The target offers a binder a mixed surface. One part is a helix whose exposed face puts acidic and basic side chains next to greasy and aromatic ones. Beside it lie a loop, with an acid, a glycine and a lysine, and a strand that presents both an arginine and a phenylalanine. The chemical problem is to fill the greasy ground between the charges without burying a charge that goes unanswered, and to use the polar groups and exposed backbone of the loop and strand.

The target is the peptidase propeptide and YPEB domain-containing protein from Aquificota, possibly one domain of it: MLFQKSFWLNLVLLVGFSFSCPASISIEDAIRIAKPYVGEVIHSSKGQSKKTGECYYRVRGTEGTALIDAKDGKLIRFYRSR

The binder is a nanobody, and the starting design is the first reference: EVQLVESGGGLVQPGGSLRLSCTASGMIFNFISMGWYRQAPGNQRELAATIYSRGLTIYADSVKGRFTISRDKNTVYLQMNSLKPEDTAVYYCHLQIIRRSGEYEDYWGQGTQVTVSS

Predicted structure:
Amino acid sequence: MLFQKSFWLNLVLLVGFSFSCPASISIEDAIRIAKPYVGEVIHSSKGQSKKTGECYYRVRGTEGTALIDAKDGKLIRFYRSR
Amino acid sequence: EVQLVESGGGLVQPGGSLRLSCTASGMIFNFISMGWYRQAPGNQRELAATIYSRGLTIYADSVKGRFTISRDKNTVYLQMNSLKPEDTAVYYCHLQIIRRSGEYEDYWGQGTQVTVSS
């Protein structure tokens, strides 16, 4: 009984990895943060870095694309469009 | 070079208030955000509050309604009301800027201790 419960808990943790990444800010906040840099927003999505496991929002607009840390709202990266 | 000078920490009883300030010295070209992170002993540094160049404010859930961030030129203030023992931490000023080259940089203050204890 205890071994089976312990195995199930470990299995749930493994199956649940990257199930959803933690975020303290909303996509709406990320859009507001990015707008001065990306212009009019065309597309936005949530992503997770394969290298660090950290969650981010990708906000693409008329002037470029910004990556915003989903935990604290920092600008991670900005790509200006031509 | 940019330097951040924090002040306003101290010891206060539960339910009390403190006002932190942080002034960025040096040339600020295009700042992105200024704000406050905090770190309690044995914990990771976490966001408390930040204000962006266009005035958007973001707060950690644990401080919403009690903390207010504001900015006047190169100085950011954190008004901390209804303080609780769990607010005890070293508070670090943080600045993110974008340079003319398109590179962004993060700056941190030395930290100021806030202790909430009866």

All the structures and binding outcomes described here are computed; none is measured. Residues are numbered sequentially along each chain, not by an antibody scheme.

In the starting design, CDR2 lies along the target helix (Asp29 to Tyr37), while CDR3 reaches the loop and strand (Asp72 to Phe78). From the framework, binder Tyr37 hydrogen-bonds to target Asp72, and binder Leu47 packs against the same residue.

## Design 1: I58R

The I58R variant of the binder is predicted to lose a great deal of affinity, so the starting design remains the reference. Ile58, in CDR2, packs against target Asp29. The model places Arg58 without confidence, so its new contacts cannot be read. An arginine might be expected to pair with the aspartate, but the prediction gives no sign of it; a long, charged side chain probably suits this spot less well than a compact greasy one.

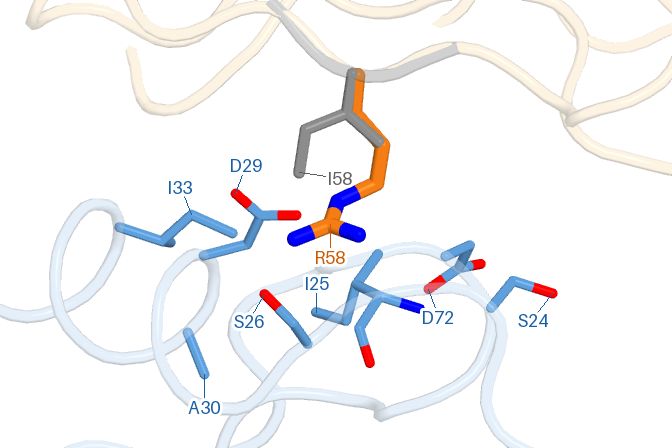
I58R in close-up, laid onto the earlier design's pose, with the old side chain in gray, the new one in orange and target residues, including Ile25, Asp29 and Ile33, in blue. In every panel, a dashed line is a polar contact in that particular model; only those that persist from model to model count as bonds in the text.

## Design 2: L56N

For L56N, the predicted change in binding is a large decrease, and the reference stands. Leu56, also in CDR2, packs on target Arg32 and Ile33. Asn56 has no reliably modelled position. The likely cost is greasy surface: asparagine is shorter and polar, and offers Ile33 little.

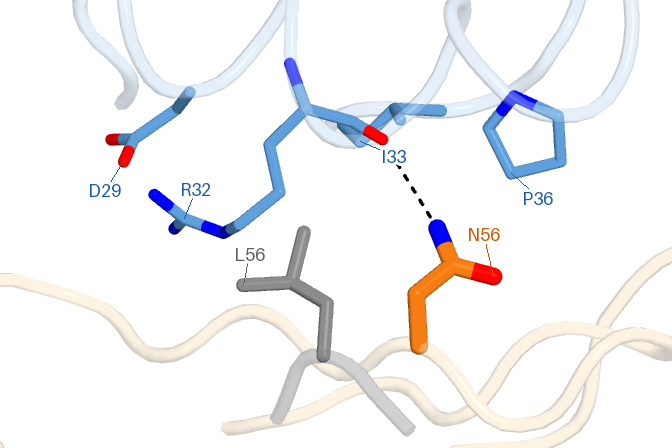
L56N in close-up, with target Asp29, Arg32, Ile33 and Pro36.

## Design 3: I32Y, S53L and Q96L

What I32Y, S53L and Q96L together produce, where the target is concerned, is weaker predicted binding, and the reference is kept. Ile32 in CDR1 packs on target Leu75. Ser53 in CDR2 only grazes target Tyr37. Gln96 in CDR3 packs on Leu75 and hydrogen-bonds through its side chain to that residue's backbone. Leucine cannot make such a side-chain hydrogen bond, which may be part of the loss, but the variant's pose is uncertain and the three changes cannot be separated.

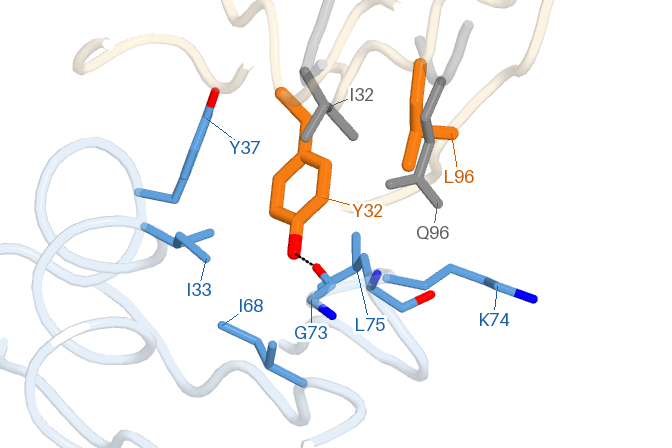
I32Y and Q96L in close-up, with target residues including Tyr37, Lys74 and Leu75.

## Design 4: D106T

Modeling suggests that, upon D106T, the binder loses affinity for the target, and the change is not carried forward. Asp106, near the end of CDR3, makes only marginal contact with target Lys74. Thr106 is not confidently placed. Threonine removes a negative charge close to a positive one, so a lost long-range attraction is a plausible reason, though the slight contact alone does not establish it.

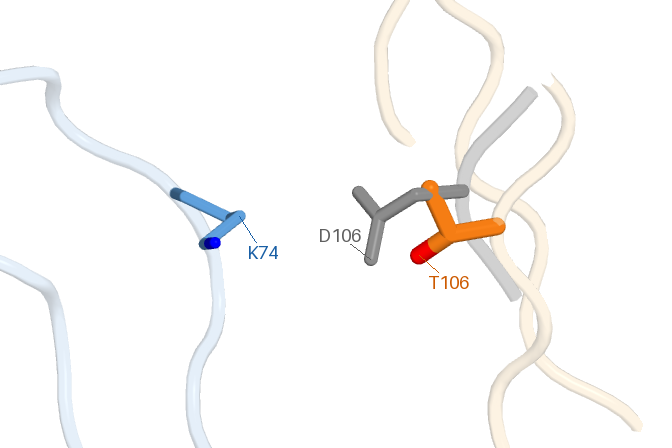
D106T in close-up, with target Lys74.

## Design 5: L56F

In silico, the L56F variant's affinity improves over the reference, and Phe56 is carried forward. Leu56 packs on target Arg32 and Ile33; Phe56 keeps both and adds Asp29. The larger aromatic ring probably covers more of the helix while remaining greasy enough for Ile33.

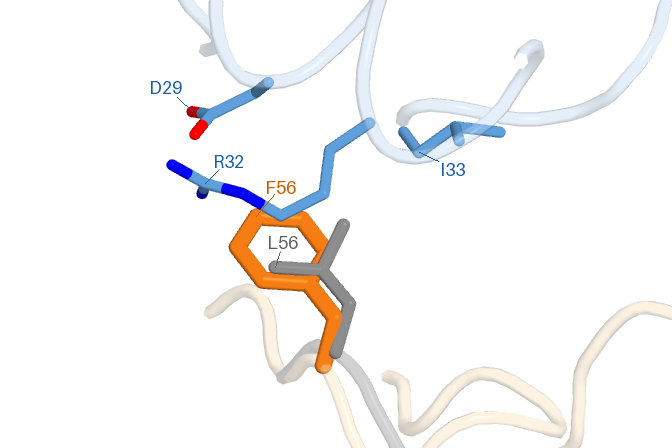
L56F in close-up, with target Asp29, Arg32 and Ile33.

## Design 6: I98L

The I98L variant of the binder is predicted to keep its affinity, and the reference does not change. Residue 98, in CDR3, packs on target Tyr37 either as isoleucine or as leucine. The two side chains are equal in size and greasiness, which fits the flat result. Elsewhere, binder Tyr104 loses its packing on target Arg77, with no visible penalty overall.

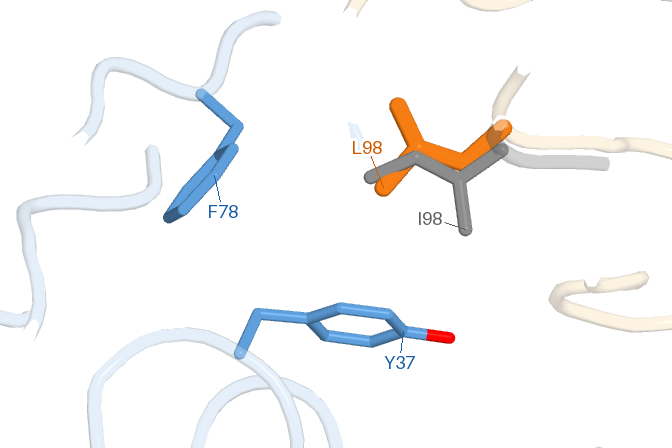
I98L in close-up, with target Tyr37 and Phe78.

## Design 7: Y52T

For Y52T, the predicted change in binding is a large decrease, and Tyr52 stays in the reference. This CDR2 tyrosine packs on target Ile33 and hydrogen-bonds through its side chain to the backbone of Gly73. Thr52 has no confident placement. Threonine lacks the aromatic ring and is much shorter, so it probably cannot replace both interactions.

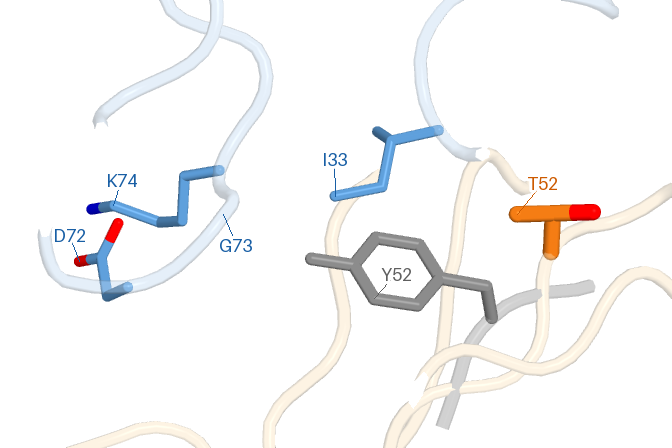
Y52T in close-up, with target Ile33, Asp72, Gly73 and Lys74.

## Design 8: Y52T, I98L and Y104A

What Y52T, I98L and Y104A produce together, where the target is concerned, is tighter predicted binding, and all three are carried forward. Thr52 makes no steady contact with the target, and Ala104 only brushes Leu75 and Ile76, where Tyr104 packs on Leu75, Ile76 and Arg77 and hydrogen-bonds to the backbone of Ile76. Against these losses, Leu98 extends its packing from target Tyr37 to Leu75 and Phe78. Removing the bulky Tyr104 may let CDR3 settle so that Leu98 reaches further. Y52T alone is predicted to be costly and I98L alone neutral, so the gain appears to depend on the combination; Y104A is not tested by itself.

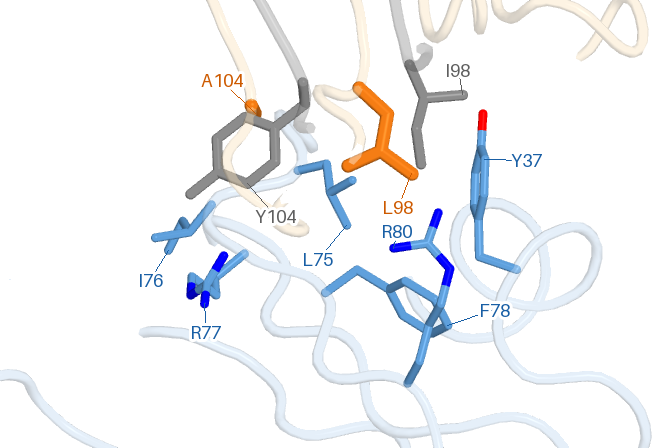
Y104A and I98L in close-up, with target residues including Tyr37, Leu75, Ile76 and Phe78.

## Design 9: F56T

Modeling suggests that, upon F56T, the binder loses much of its affinity for the target, and Phe56 is retained. Phe56 packs on Asp29, Arg32 and Ile33; Thr56 keeps only Arg32. Binder Glu103 gains a salt bridge with target Arg77, but this evidently does not make up for the greasy contact lost on the helix.

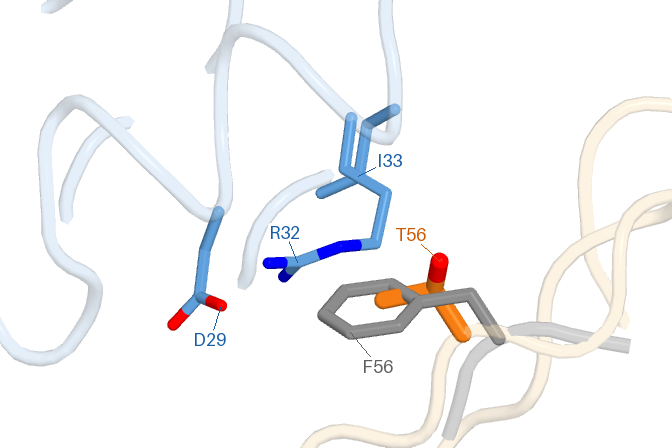
F56T in close-up, with target Asp29, Arg32 and Ile33.

## Design 10: Q96E

In silico, the Q96E variant's affinity declines sharply relative to the reference, which keeps Gln96. This glutamine packs on target Lys74 and Leu75, and its side chain hydrogen-bonds to the backbone of Leu75. Glu96 is not placed with confidence. The two side chains are nearly the same size, so the new negative charge is the likely problem, even with a lysine nearby: it may disturb the hydrogen bond to the backbone.

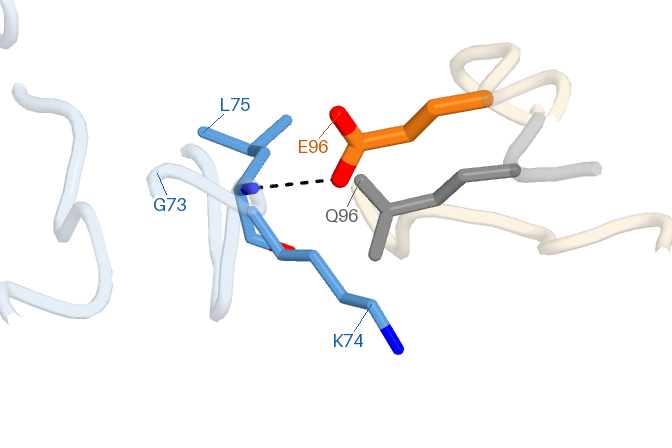
Q96E in close-up, with target Gly73, Lys74 and Leu75.

## Design 11: I32V, F56L and L98G

The variant carrying I32V, F56L and L98G is predicted to lose a great deal of affinity, and none of its changes is kept. In the reference, Ile32 packs on Leu75, Phe56 on the helix, and Leu98 on target Tyr37, Leu75 and Phe78. Every change trims greasy surface, and glycine removes the side chain altogether. That fits the loss, but the pose is uncertain and the shares cannot be divided.

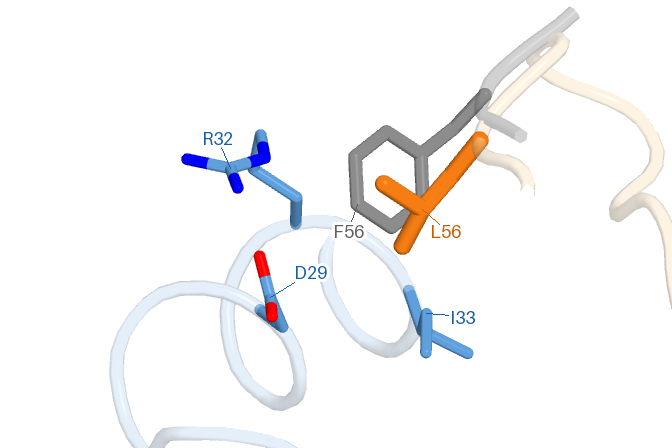
F56L in close-up, with target Asp29, Arg32 and Ile33.

## Design 12: F56E, I58L and L98E

For F56E, I58L and L98E together, the predicted change in binding is a large decrease, and the reference stands. Phe56 and Leu98 hold the greasy contacts just described, while Ile58 now packs on target Ile33. The variant has no dependable pose. Two negative charges replacing greasy side chains are the probable burden, though the design does not show what each change costs.

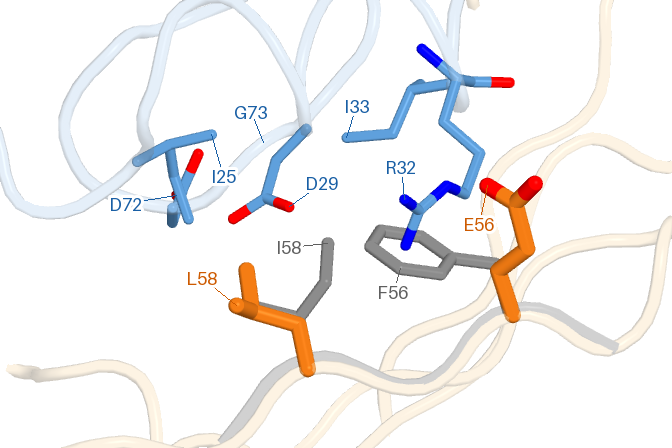
I58L and F56E in close-up, laid onto the earlier design's pose, with target residues including Asp29, Arg32 and Ile33.

## Design 13: L98V

What L98V produces, where the target is concerned, is weaker predicted binding, so Leu98 stays. Val98 still packs on target Tyr37 and Leu75 but loses Phe78. Binder Ile32 gains contact with target Tyr37, and binder Tyr37 with target Lys74, without restoring the balance. Valine is greasy but shorter, and probably falls short of the phenylalanine.

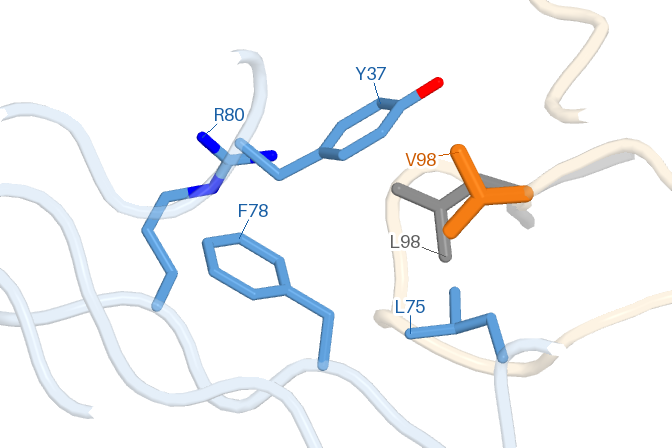
L98V in close-up, with target Tyr37, Leu75, Phe78 and Arg80.

## Design 14: F56L, S101W and E103G

Modeling suggests that, upon F56L, S101W and E103G, the binder loses much of its affinity for the target; the reference is unchanged. Leu56 keeps Ile33 but gives up Asp29 and Arg32. Trp101 lacks the backbone hydrogen bond that Ser101 makes to target Arg77, and Gly103 drops the packing of Glu103 on that same arginine. Contacts are thus lost at all three positions, and the design cannot rank them.

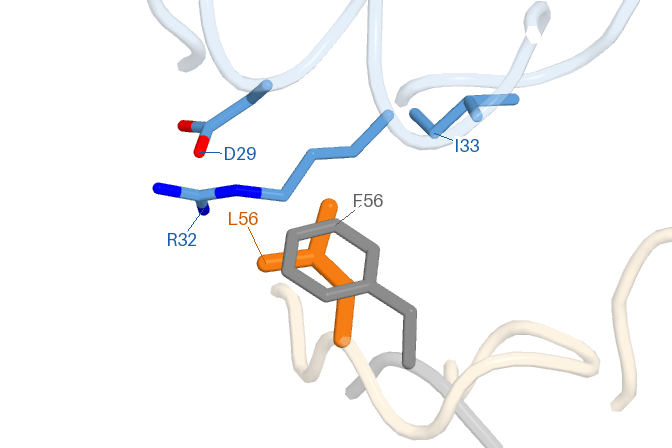
F56L in close-up, with target Asp29, Arg32 and Ile33.

## Design 15: H94Y

In silico, the H94Y variant's affinity is on par with the reference, which keeps His94. Histidine and tyrosine at this CDR3 position both pack on target Lys74. Binder Asp106 gains a salt bridge with that lysine while Gln96 loses its packing there, and these shifts may offset each other.

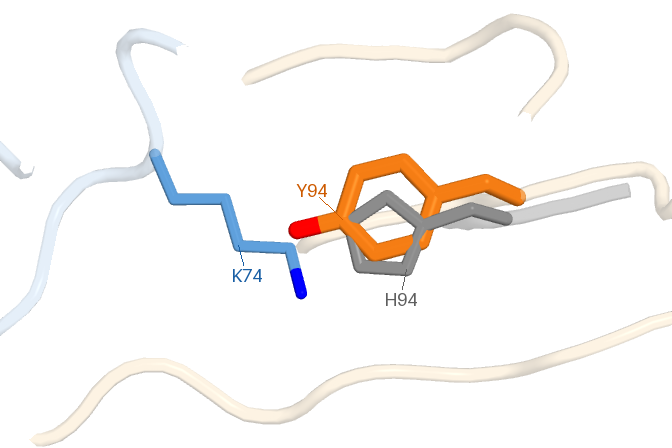
H94Y in close-up, with target Lys74.

## Design 16: F31L

The F31L variant of the binder is predicted to gain affinity, and Leu31 is carried forward. Residue 31, in CDR1, barely meets target Tyr37 before or after the change, so its own contacts do not explain the gain. Binder Glu103 now forms a salt bridge with target Arg77, which may contribute, although the same bridge does not rescue F56T.

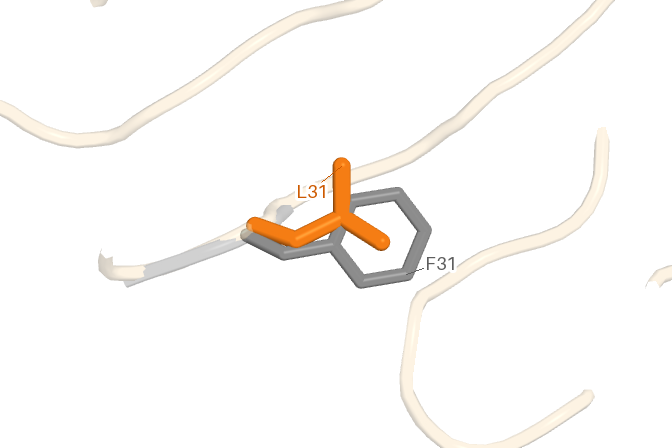
F31L in close-up, with no target residue near enough to be drawn.

## Design 17: S101K

For S101K, there is no predicted change in binding, and Ser101 remains in the reference. Either residue hydrogen-bonds to target Arg77 through its own backbone. The side chain is not part of that bond, which fits the indifference to what it is.

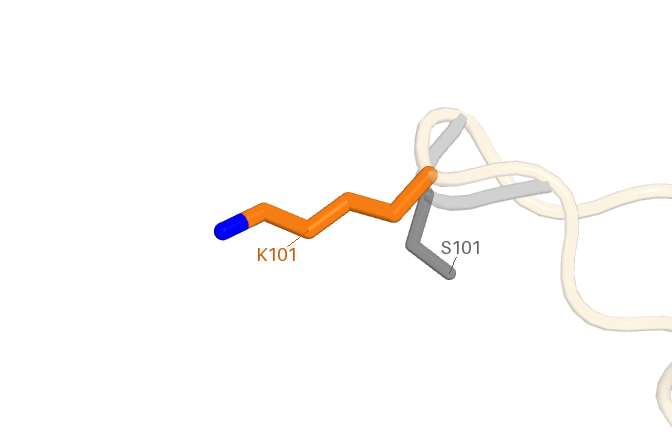
S101K in close-up, with no target residue near enough to be drawn.

## Design 18: L98F

What L98F produces, where the target is concerned, is much weaker predicted binding, and Leu98 is kept. Leu98 packs on target Tyr37 and Phe78; Phe98 keeps Phe78, takes up Leu75 and loses Tyr37. Ile58 moves from Ile33 to Ile25, and the backbone hydrogen bond from Ser101 to Arg77 disappears. The larger ring probably crowds the site and shifts its neighbors.

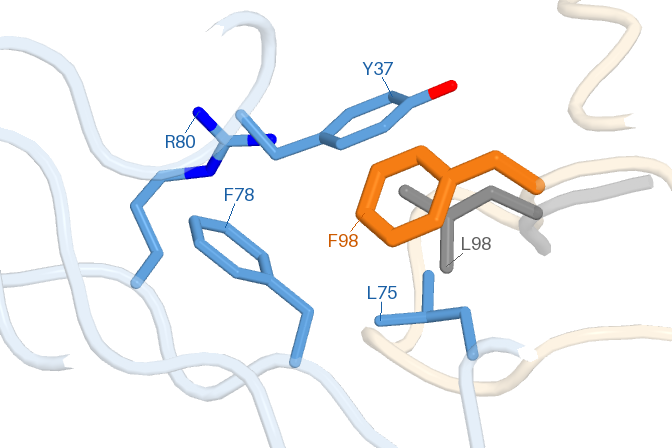
L98F in close-up, with target Tyr37, Leu75, Phe78 and Arg80.

## The overall best

The best design overall is the reference left by F31L, which also carries L56F, Y52T, I98L and Y104A. Its predicted binding is far better than that of the starting design, and its modelled interface is confident: EVQLVESGGGLVQPGGSLRLSCTASGMIFNLISMGWYRQAPGNQRELAATITSRGFTIYADSVKGRFTISRDKNTVYLQMNSLKPEDTAVYYCHLQILRRSGEAEDYWGQGTQVTVSS

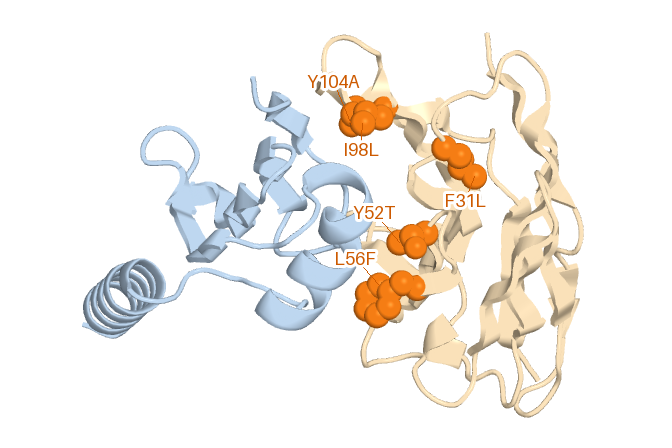
The whole final complex, with the target in pale blue, the binder in pale orange and the side chains that differ from the start as orange spheres.

## What this target wants from a binder

On the helix, the predictions favor a large, greasy, aromatic side chain at position 56, across Asp29, Arg32 and Ile33. Phenylalanine is predicted to beat leucine, while asparagine and threonine are costly. Position 58 favors isoleucine over arginine; leucine there is tested only among other changes.

Between helix and strand, position 98 wants leucine. Valine appears too short and phenylalanine too large, while isoleucine matches leucine only in an earlier background. Glycine and glutamate appear only in combinations that lose heavily.

Along the loop, position 96 wants a neutral side chain able to hydrogen-bond to the backbone of Leu75, as glutamine does; glutamate is predicted to be poor. Position 94 accepts histidine or tyrosine against Lys74, and an acid at 106 seems useful near that lysine. Framework Tyr37 and Leu47, both at Asp72, and Arg54, at Pro36, are never varied, so their importance is only inferred from contacts.

At the strand, Glu103 can pair with Arg77, a helpful but not sufficient contact, and position 101 contributes through its backbone, with serine and lysine equivalent. Small residues at 52 and 104 are favored only together with Leu98, and Y52T alone is harmful in the earlier background. Leucine at 31 is favored for reasons the contacts leave largely open.

Above all, the predictions advise against placing polar or charged side chains where the binder covers Ile33, and against trading a well-fitted greasy side chain for one that is merely bigger or smaller.